The target is a DUF1311 domain-containing protein from Enterobacteriaceae.

Target sequence: MKLNIILSTLLLTVSCAGSAASFDCHRATGTDEKTICTDRQLSELDTEMAIKYHWLKGLAGMGVAGEMEDTQRAWLKKRQSCGSDSACLRTRYRQRIQALDKIYDSIPGPVI

Starting nanobody binder, numbered sequentially along the chain: EVQLVESGGGLVQAGGSLRLSCVASGITVGSAVLAWYRQPPGNERDWVATILLNLTKYADSVKGRFTVSRDNAKNTLYLQMNSLEPEDTATYYCWDKQTKIWGQGTLVTVSS

Modelled complex:
């Protein structure tokens, strides 16, 4: 649920930092997380992924939403294995975003 | 307080183009799920388009002619309408999924 709280209650629009990431950079301990927090492109990719994940989970049916939670967890492990390799991290994010975009394509309009 | 204000409607000849704006306050357009609807005279409100970040969907009747977009700096949603037909005559509304708030609408009249 942590992502939902951040998105729904914060709307921090902290705009200024370009950091509305799926995790708290002040509490980041992993090398992947630290790298994301210091790289604007990665931080922006994380923001895009987080927003899409949040909305799509609510727009999809219960079975798809459950699968999204499972695949998100597996994806996070793959991201973690990149460590501080920025190219690896960018690839992981772009692949995850593409997967989320495919889920969006499968939702019939009007996407309530 | 969430508020959506449409503008840009008017009278246009068939085959013409028009760009509608929806200025938002109380929500952040850049992370919201937003939609355009239209209500032809004497008819029910019909879905036109939805946007989530870079992801869009359109009703079949407007595909290829209408484009939804946004300007995050101005907190504004747009609907570019090309190749307008008399059947596009309607009051156009923007709508926010999170809050379920509608704008007041802007009238588009397409004359033959």
């Amino acid at each position: 649920m942590k992502l939902n709280i951040i998105l729904s209650t914060l709307l921090l629009t902290v705009s200024c930092a370009g950091s509305a990431a799926s995790f708290d950079c002040h509490r980041a301990t992993g090398t992947d997380e630290k790298t994301i927090c210091t790289d604007r492109q990665l931080s922006e990719l994380d923001t895009e992924m987080a927003i899409k994940y949040h909305w799509l989970k609510g727009l999809a049916g219960m079975g798809v939403a459950g699968e999204m939670e499972d695949t998100q967890r597996a994806w996070l492990k793959k991201r973690q294995s990149c460590g501080s390799d920025s190219a690896c991290l960018r690839t992981r994010y772009r692949q995850r975003i593409q997967a989320l975009d495919k889920i969006y394509d499968s939702i019939p309009g009007p996407v309530i | 307080e969430v508020q959506l204000v449409e503008s840009g409607g008017g009278l246009v000849q068939a085959g013409g183009s028009l760009r509608l704006s929806c200025v938002a306050s109380g929500i952040t357009v850049g992370s919201a799920v937003l939609a355009w609807y239209r209500q032809p005279p004497g008819n029910e409100r019909d879905w036109v388009a939805t946007i989530l970040l870079n992801l869009t969907k359109y009703a079949d009747s407007v595909k290829g002619r209408f484009t939804v977009s946004r300007d995050n700096a101005k907190n504004t949603l747009y609907l570019q309408m090309n190749s307008l037909e008399p059947e596009d005559t309607a009051t156009y509304y923007c709508w926010d999924k999170q809050t379920k708030i509608w704008g007041q609408g802007t009238l588009v009249t397409v004359s033959s």

All structures and outcomes here are computed predictions that no experiment has verified.

If Thr28Gly and Ala32Ile were adopted in the binder's CDR1, would they be worth keeping? Prediction: no, binding declines. Ile32 reaches the target's Trp55, and binder residues 50 and 95 engage the target's tail. However, the binder's Ser31 loses its backbone hydrogen bond to Trp55, and its Leu53 and Gln98 also give up contacts, suggesting an unfavorable shift in fit. The starting design remains the parent sequence.

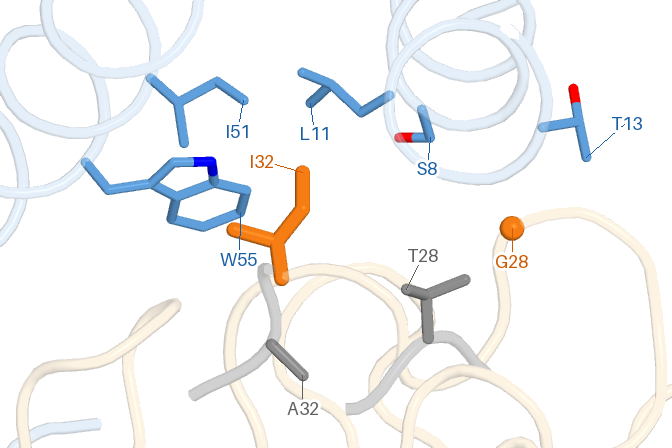
Ala32Ile and Thr28Gly with target residues including Ile51 and Trp55, showing old side chains in gray, new ones in orange and the target's residues in blue. Only one of the repeated predictions is pictured each time, with dashes for its possible hydrogen bonds; the discussion ignores those that don't recur across predictions.

Are Thr28Ile and Ser31Asn, both in CDR1, bad news for binding? Prediction: no, neither good nor bad. Position 28 has no lasting target contact either way. Position 31 still bonds to the target's Trp55 through its backbone, which a new side chain need not disturb. Neither mutation is kept.

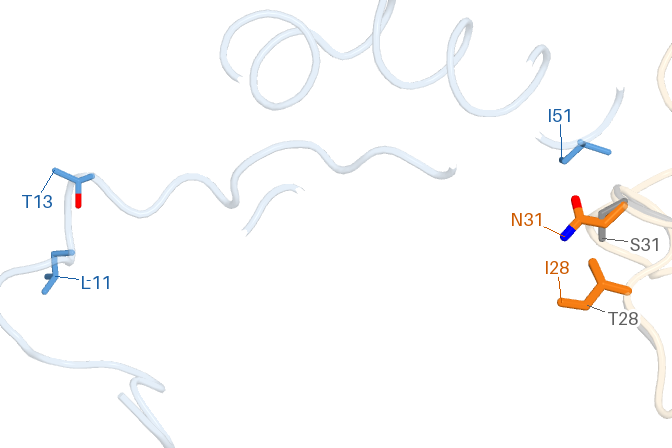
Ser31Asn and Thr28Ile with the target's Leu11, Thr13 and Ile51.

Could Leu55Gln and Thr56Pro in CDR2 cost the binder some of its grip? Prediction: yes, the grip loosens. The binder's Leu55 rests against the target's Lys52, Asp101 and Tyr104. Glutamine adds hydrogen bonds to Asp101 and Tyr104 but leaves Lys52, while position 56 still only grazes Tyr104. Lost nonpolar contact or proline's backbone constraint could be responsible, and the parent sequence stands.

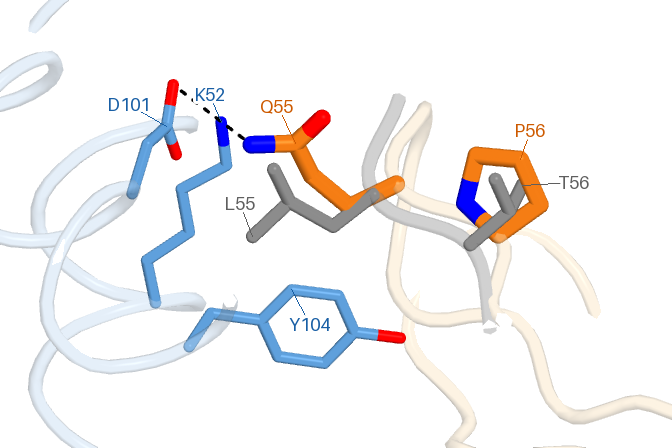
Leu55Gln and Thr56Pro with the target's Lys52, Asp101 and Tyr104.

Do Thr28Ser and Val33Leu in CDR1 disrupt association with the target? Prediction: no, association is promoted. The longer Leu33 retains the target's Trp55 and also reaches Ile112, although the binder's Leu52 slips off Tyr104. Ser28 makes no steady contact, so the added hydrophobic reach is a plausible but unproven cause. This variant becomes the parent sequence.

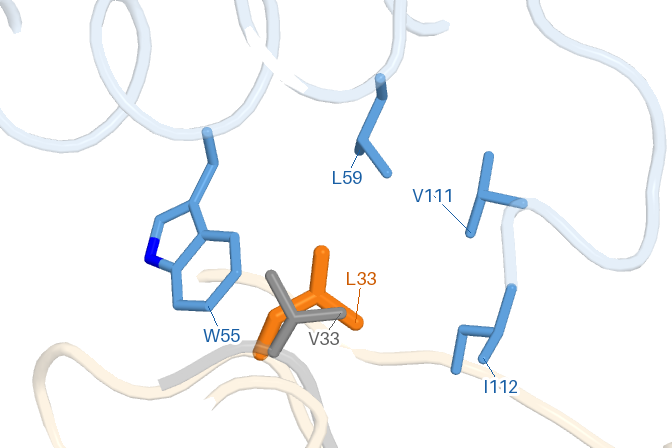
Val33Leu with the target's Trp55, Leu59, Val111 and Ile112.

Would Thr50Phe and Leu52Met in CDR2 be worth adopting? Prediction: no, binding declines. Thr50 only brushes the target's Tyr104, Val111 and Ile112, whereas phenylalanine settles against Pro110. Met52 keeps the target's Trp55 and adds Lys52. These added contacts do not explain the decline, and both mutations are dropped.

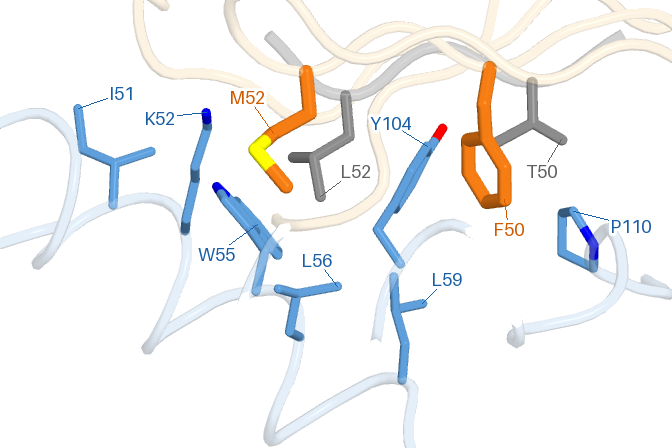
Leu52Met and Thr50Phe with target residues including Lys52, Trp55, Tyr104 and Pro110.

May I ask whether Leu53Met in CDR2 and Trp95Leu in CDR3 are bad news? Prediction: no, binding is about the same. Methionine, similarly nonpolar, covers the same target residues as leucine: Glu48, Ile51 and Lys52. Position 95 loses the target's Ile112, while the binder's Lys97 leaves Trp55 and hydrogen-bonds to Ile112's backbone. Gains and losses may cancel, and the parent sequence is unchanged.

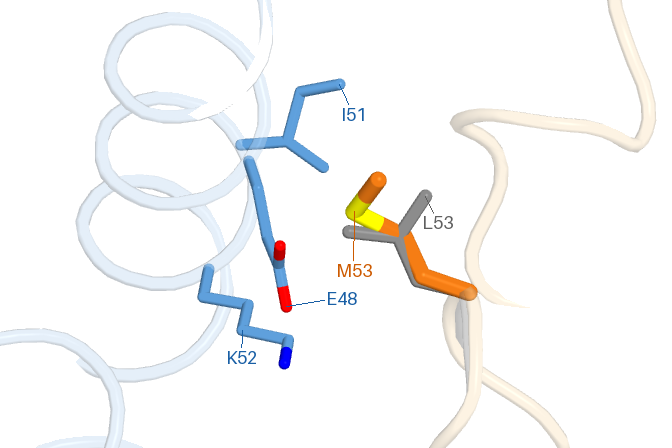
Leu53Met with the target's Glu48, Ile51 and Lys52.

Could Ala35Lys in CDR1 and Lys57Val in CDR2 weaken the binder's hold? Prediction: yes, severely, and no reliable bound arrangement emerges. Lys57 donates hydrogen bonds to the target's backbone at Tyr104, Asp105 and Ile107, near a helix end, which valine's side chain cannot do. Ala35 has no steady target contact, but a long, charged replacement might also do harm. The variant is discarded.

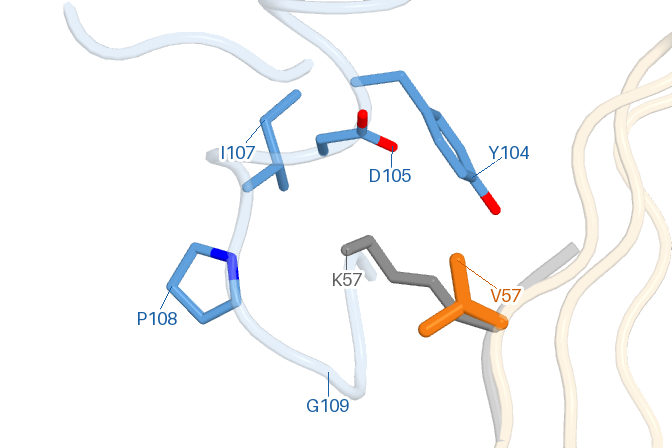
Lys57Val laid onto the parent's pose, with the target's Tyr104, Asp105, Ile107 and Gly109.

Do Thr50Asn in CDR2 and Lys97Arg in CDR3 disrupt association? Prediction: no, they promote it. Where threonine made only glancing contact, Asn50 lies against the target's Ile112 and hydrogen-bonds to the backbone of Gly109. Arg97 gives up Ile112 but stays on the target's Trp55, whose ring may suit its flat, charged tip. Either could contribute, and both enter the parent sequence.

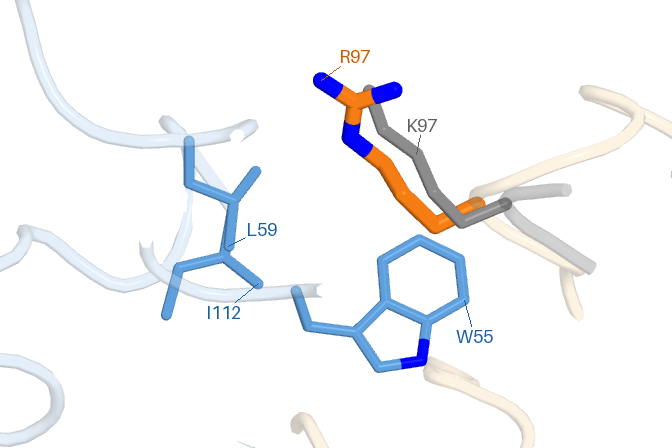
Lys97Arg with the target's Trp55, Leu59 and Ile112.

If Gly30Phe and Leu33Val were adopted in CDR1, would they be worth keeping? Prediction: yes, binding improves. Glycine offered no steady contact, whereas Phe30 covers the target's Thr47 and Ile51, plausibly burying more nonpolar surface. Returning to Val33 gives up the target's Ile112, while the binder's Leu52 regains Tyr104 and its Arg97 reaches Leu59. The pair is carried forward, so Leu33 is evidently dispensable.

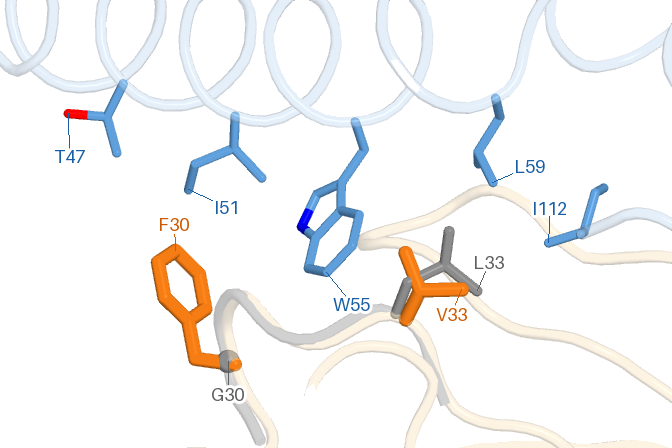
Leu33Val and Gly30Phe with the target's Thr47, Ile51, Trp55, Leu59 and Ile112.

Are Asn50Thr in CDR2 and Gln98Lys in CDR3 bad news for binding? Prediction: yes, they are. Asn50 sits against the target's Ile112 and Gln98 against its Trp55, but their replacements only skim the surface. Looser contact at either site could explain the loss. The parent sequence stays.

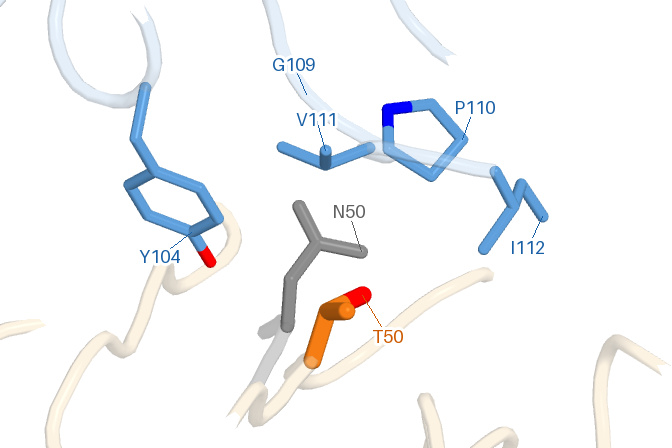
Asn50Thr with the target's Tyr104 and Gly109 through Ile112.

Could Asn50Thr with Leu53Ser, both in CDR2, cost some grip? Prediction: yes, the grip loosens. Thr50 now hydrogen-bonds to the backbone of the target's Pro110, but the small, polar Ser53 abandons Glu48 and Ile51, keeping only Lys52. Position 53 probably needs nonpolar bulk, although Asn50Thr, shared with the previous variant, may contribute. Neither is retained.

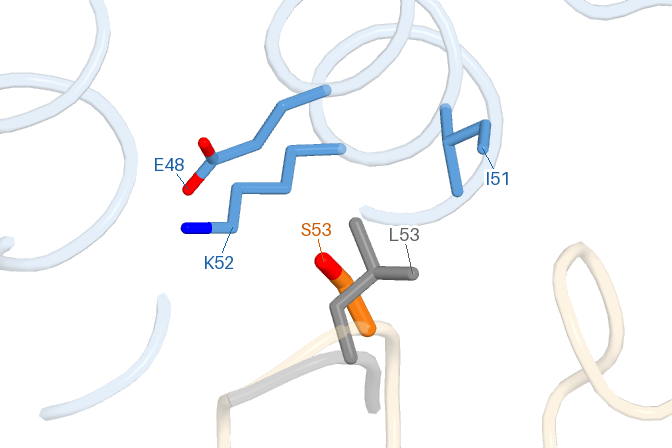
Leu53Ser with the target's Glu48, Ile51 and Lys52.

Do Val33Leu in CDR1 and Arg97Tyr in CDR3 disrupt association? Prediction: yes, association is weakened. Leu33 adds the target's Leu59. Tyr97 keeps Trp55 and Leu59, extends to Val111 and Ile112, and bonds to the latter's backbone, while the binder's Lys57 loses Ile112. The broader contact does not account for the result, though arginine's charge may be missed. The variant is set aside.

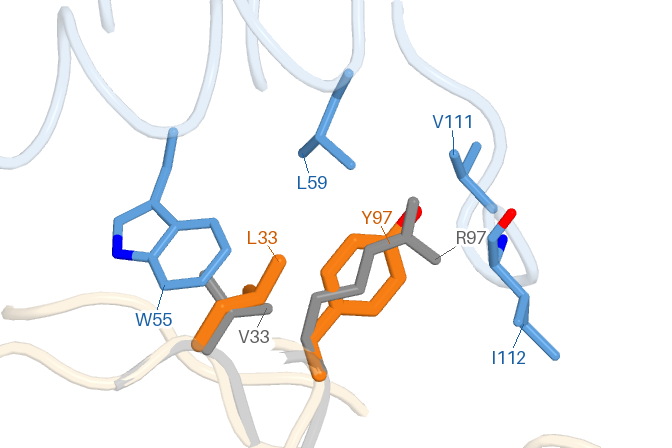
Arg97Tyr and Val33Leu with the target's Trp55, Leu59, Val111 and Ile112.

Would Leu52Glu in CDR2 and Arg97Ser in CDR3 be worth keeping? Prediction: no, binding declines sharply, leaving no trustworthy pose. Leu52 nestles against the target's Trp55 and Tyr104, where burying a negative charge would likely be costly. Serine is probably too short to replace arginine against Trp55 and Leu59. Both mutations are rejected.

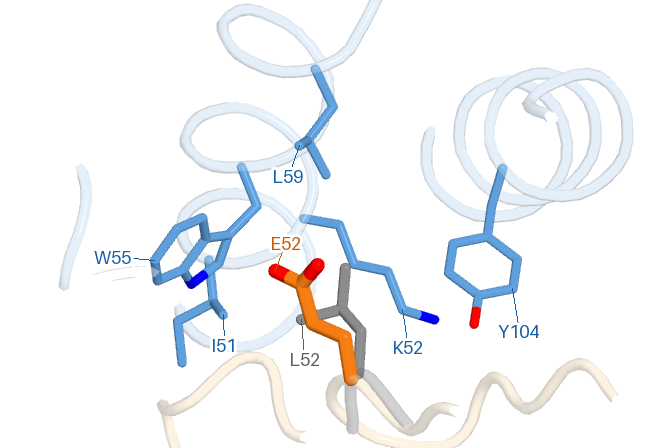
Leu52Glu laid onto the parent's pose, with target residues including Trp55 and Tyr104.

Might Leu55Arg in CDR2 and Arg97Lys in CDR3 be bad news? Prediction: yes, binding suffers. Arg55 forms salt bridges with the target's Asp101 and Asp105 but, like glutamine earlier, loses Lys52. Lys97 trades the target's Leu59 for Ile112 and a hydrogen bond to Val111's backbone. The new polar contacts may not repay the cost of shedding water, although neither mutation is tested alone. The parent sequence holds.

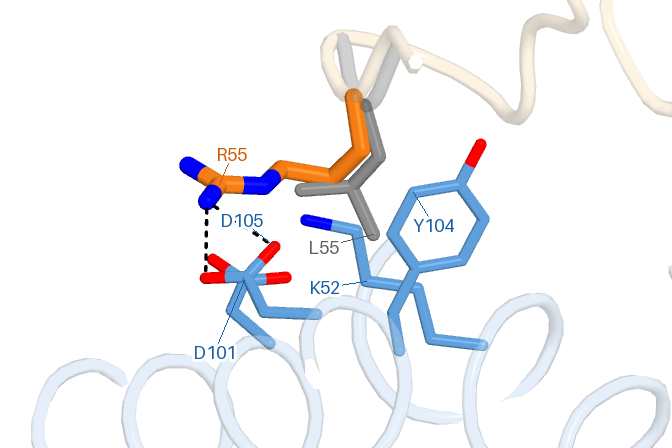
Leu55Arg with the target's Lys52, Asp101, Tyr104 and Asp105.

Could Leu52Phe and Leu55Gly in CDR2 loosen the grip? Prediction: yes, greatly, and the binder cannot be placed with confidence. Both leucines touch the target's Tyr104. Phenylalanine may crowd the space beside the target's Trp55, while glycine removes the side chain that meets Lys52 and Asp101. Both leucines stay.

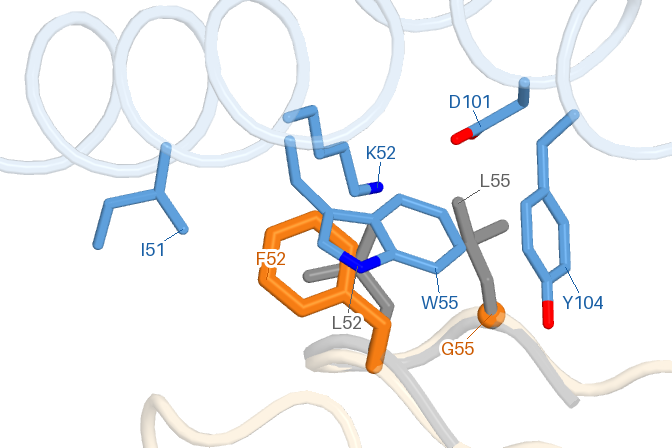
Leu52Phe and Leu55Gly laid onto the parent's pose, with the target's Lys52, Trp55, Asp101 and Tyr104.

Do Ser31Trp in CDR1 and Thr56Val in CDR2 disrupt association? Prediction: yes, association weakens. Trp31 preserves serine's contact with the target's Ile51 and its backbone bond to Trp55, and adds Thr47. Position 56 still only brushes the target's Tyr104. The contacts give no clear explanation, though Trp31 might compete with the binder's Phe30 for the same patch. The variant is not kept.

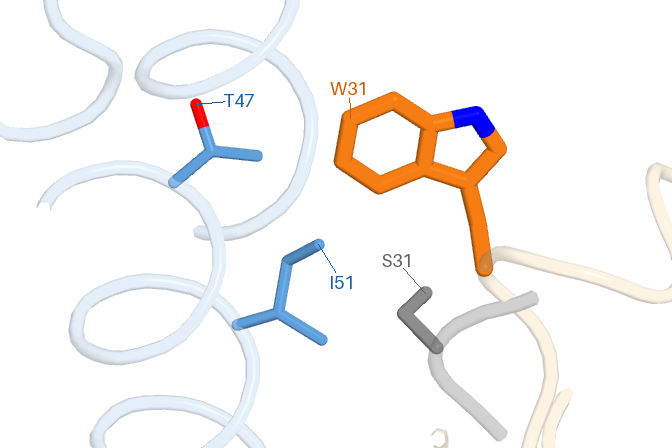
Ser31Trp with the target's Thr47 and Ile51.

The best design carries Thr28Ser, Gly30Phe, Thr50Asn and Lys97Arg. It is predicted to bind far better than the starting nanobody, with a confidently modelled interface.

Final sequence: EVQLVESGGGLVQAGGSLRLSCVASGISVFSAVLAWYRQPPGNERDWVANILLNLTKYADSVKGRFTVSRDNAKNTLYLQMNSLEPEDTATYYCWDRQTKIWGQGTLVTVSS

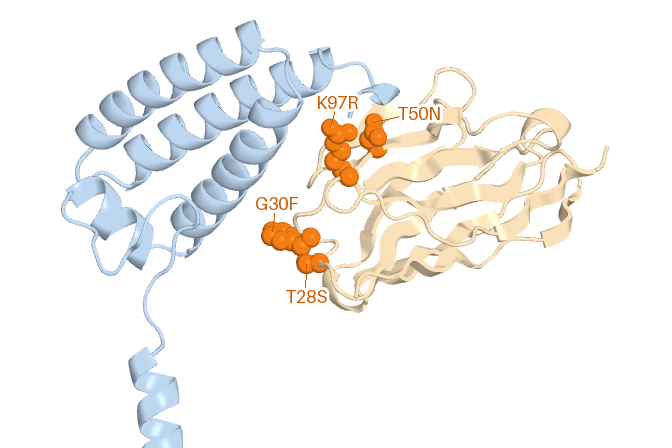
The final complex, with the target in pale blue, the binder in pale orange and side chains that differ from the start as orange spheres.

What does this target want from a binder? The predictions favor close coverage of its Trp55 and Tyr104. The binder's Leu52 touches both, Leu55 adjoins Tyr104, and Val33, Arg97, Gln98 and the backbone of Ser31 gather around Trp55. Along the target's helix from Thr47 to Lys52, they favor an aromatic ring at binder position 30 and leucine or methionine at 53, with Asn54 hydrogen-bonding to Lys52. Toward the target's tail, the favored design has Lys57 bonding to backbone, Asn50 against Ile112 and the framework's Trp47 over Gly109 and Pro110.

Because the mutations come in pairs, individual effects remain inferences. Still, the predictions argue against polar or tiny replacements for the CDR2 leucines, removing Lys57 or Arg97, and large side chains at binder positions 31, 32 and 50. Extra contacts, even salt bridges, do not by themselves improve predicted binding.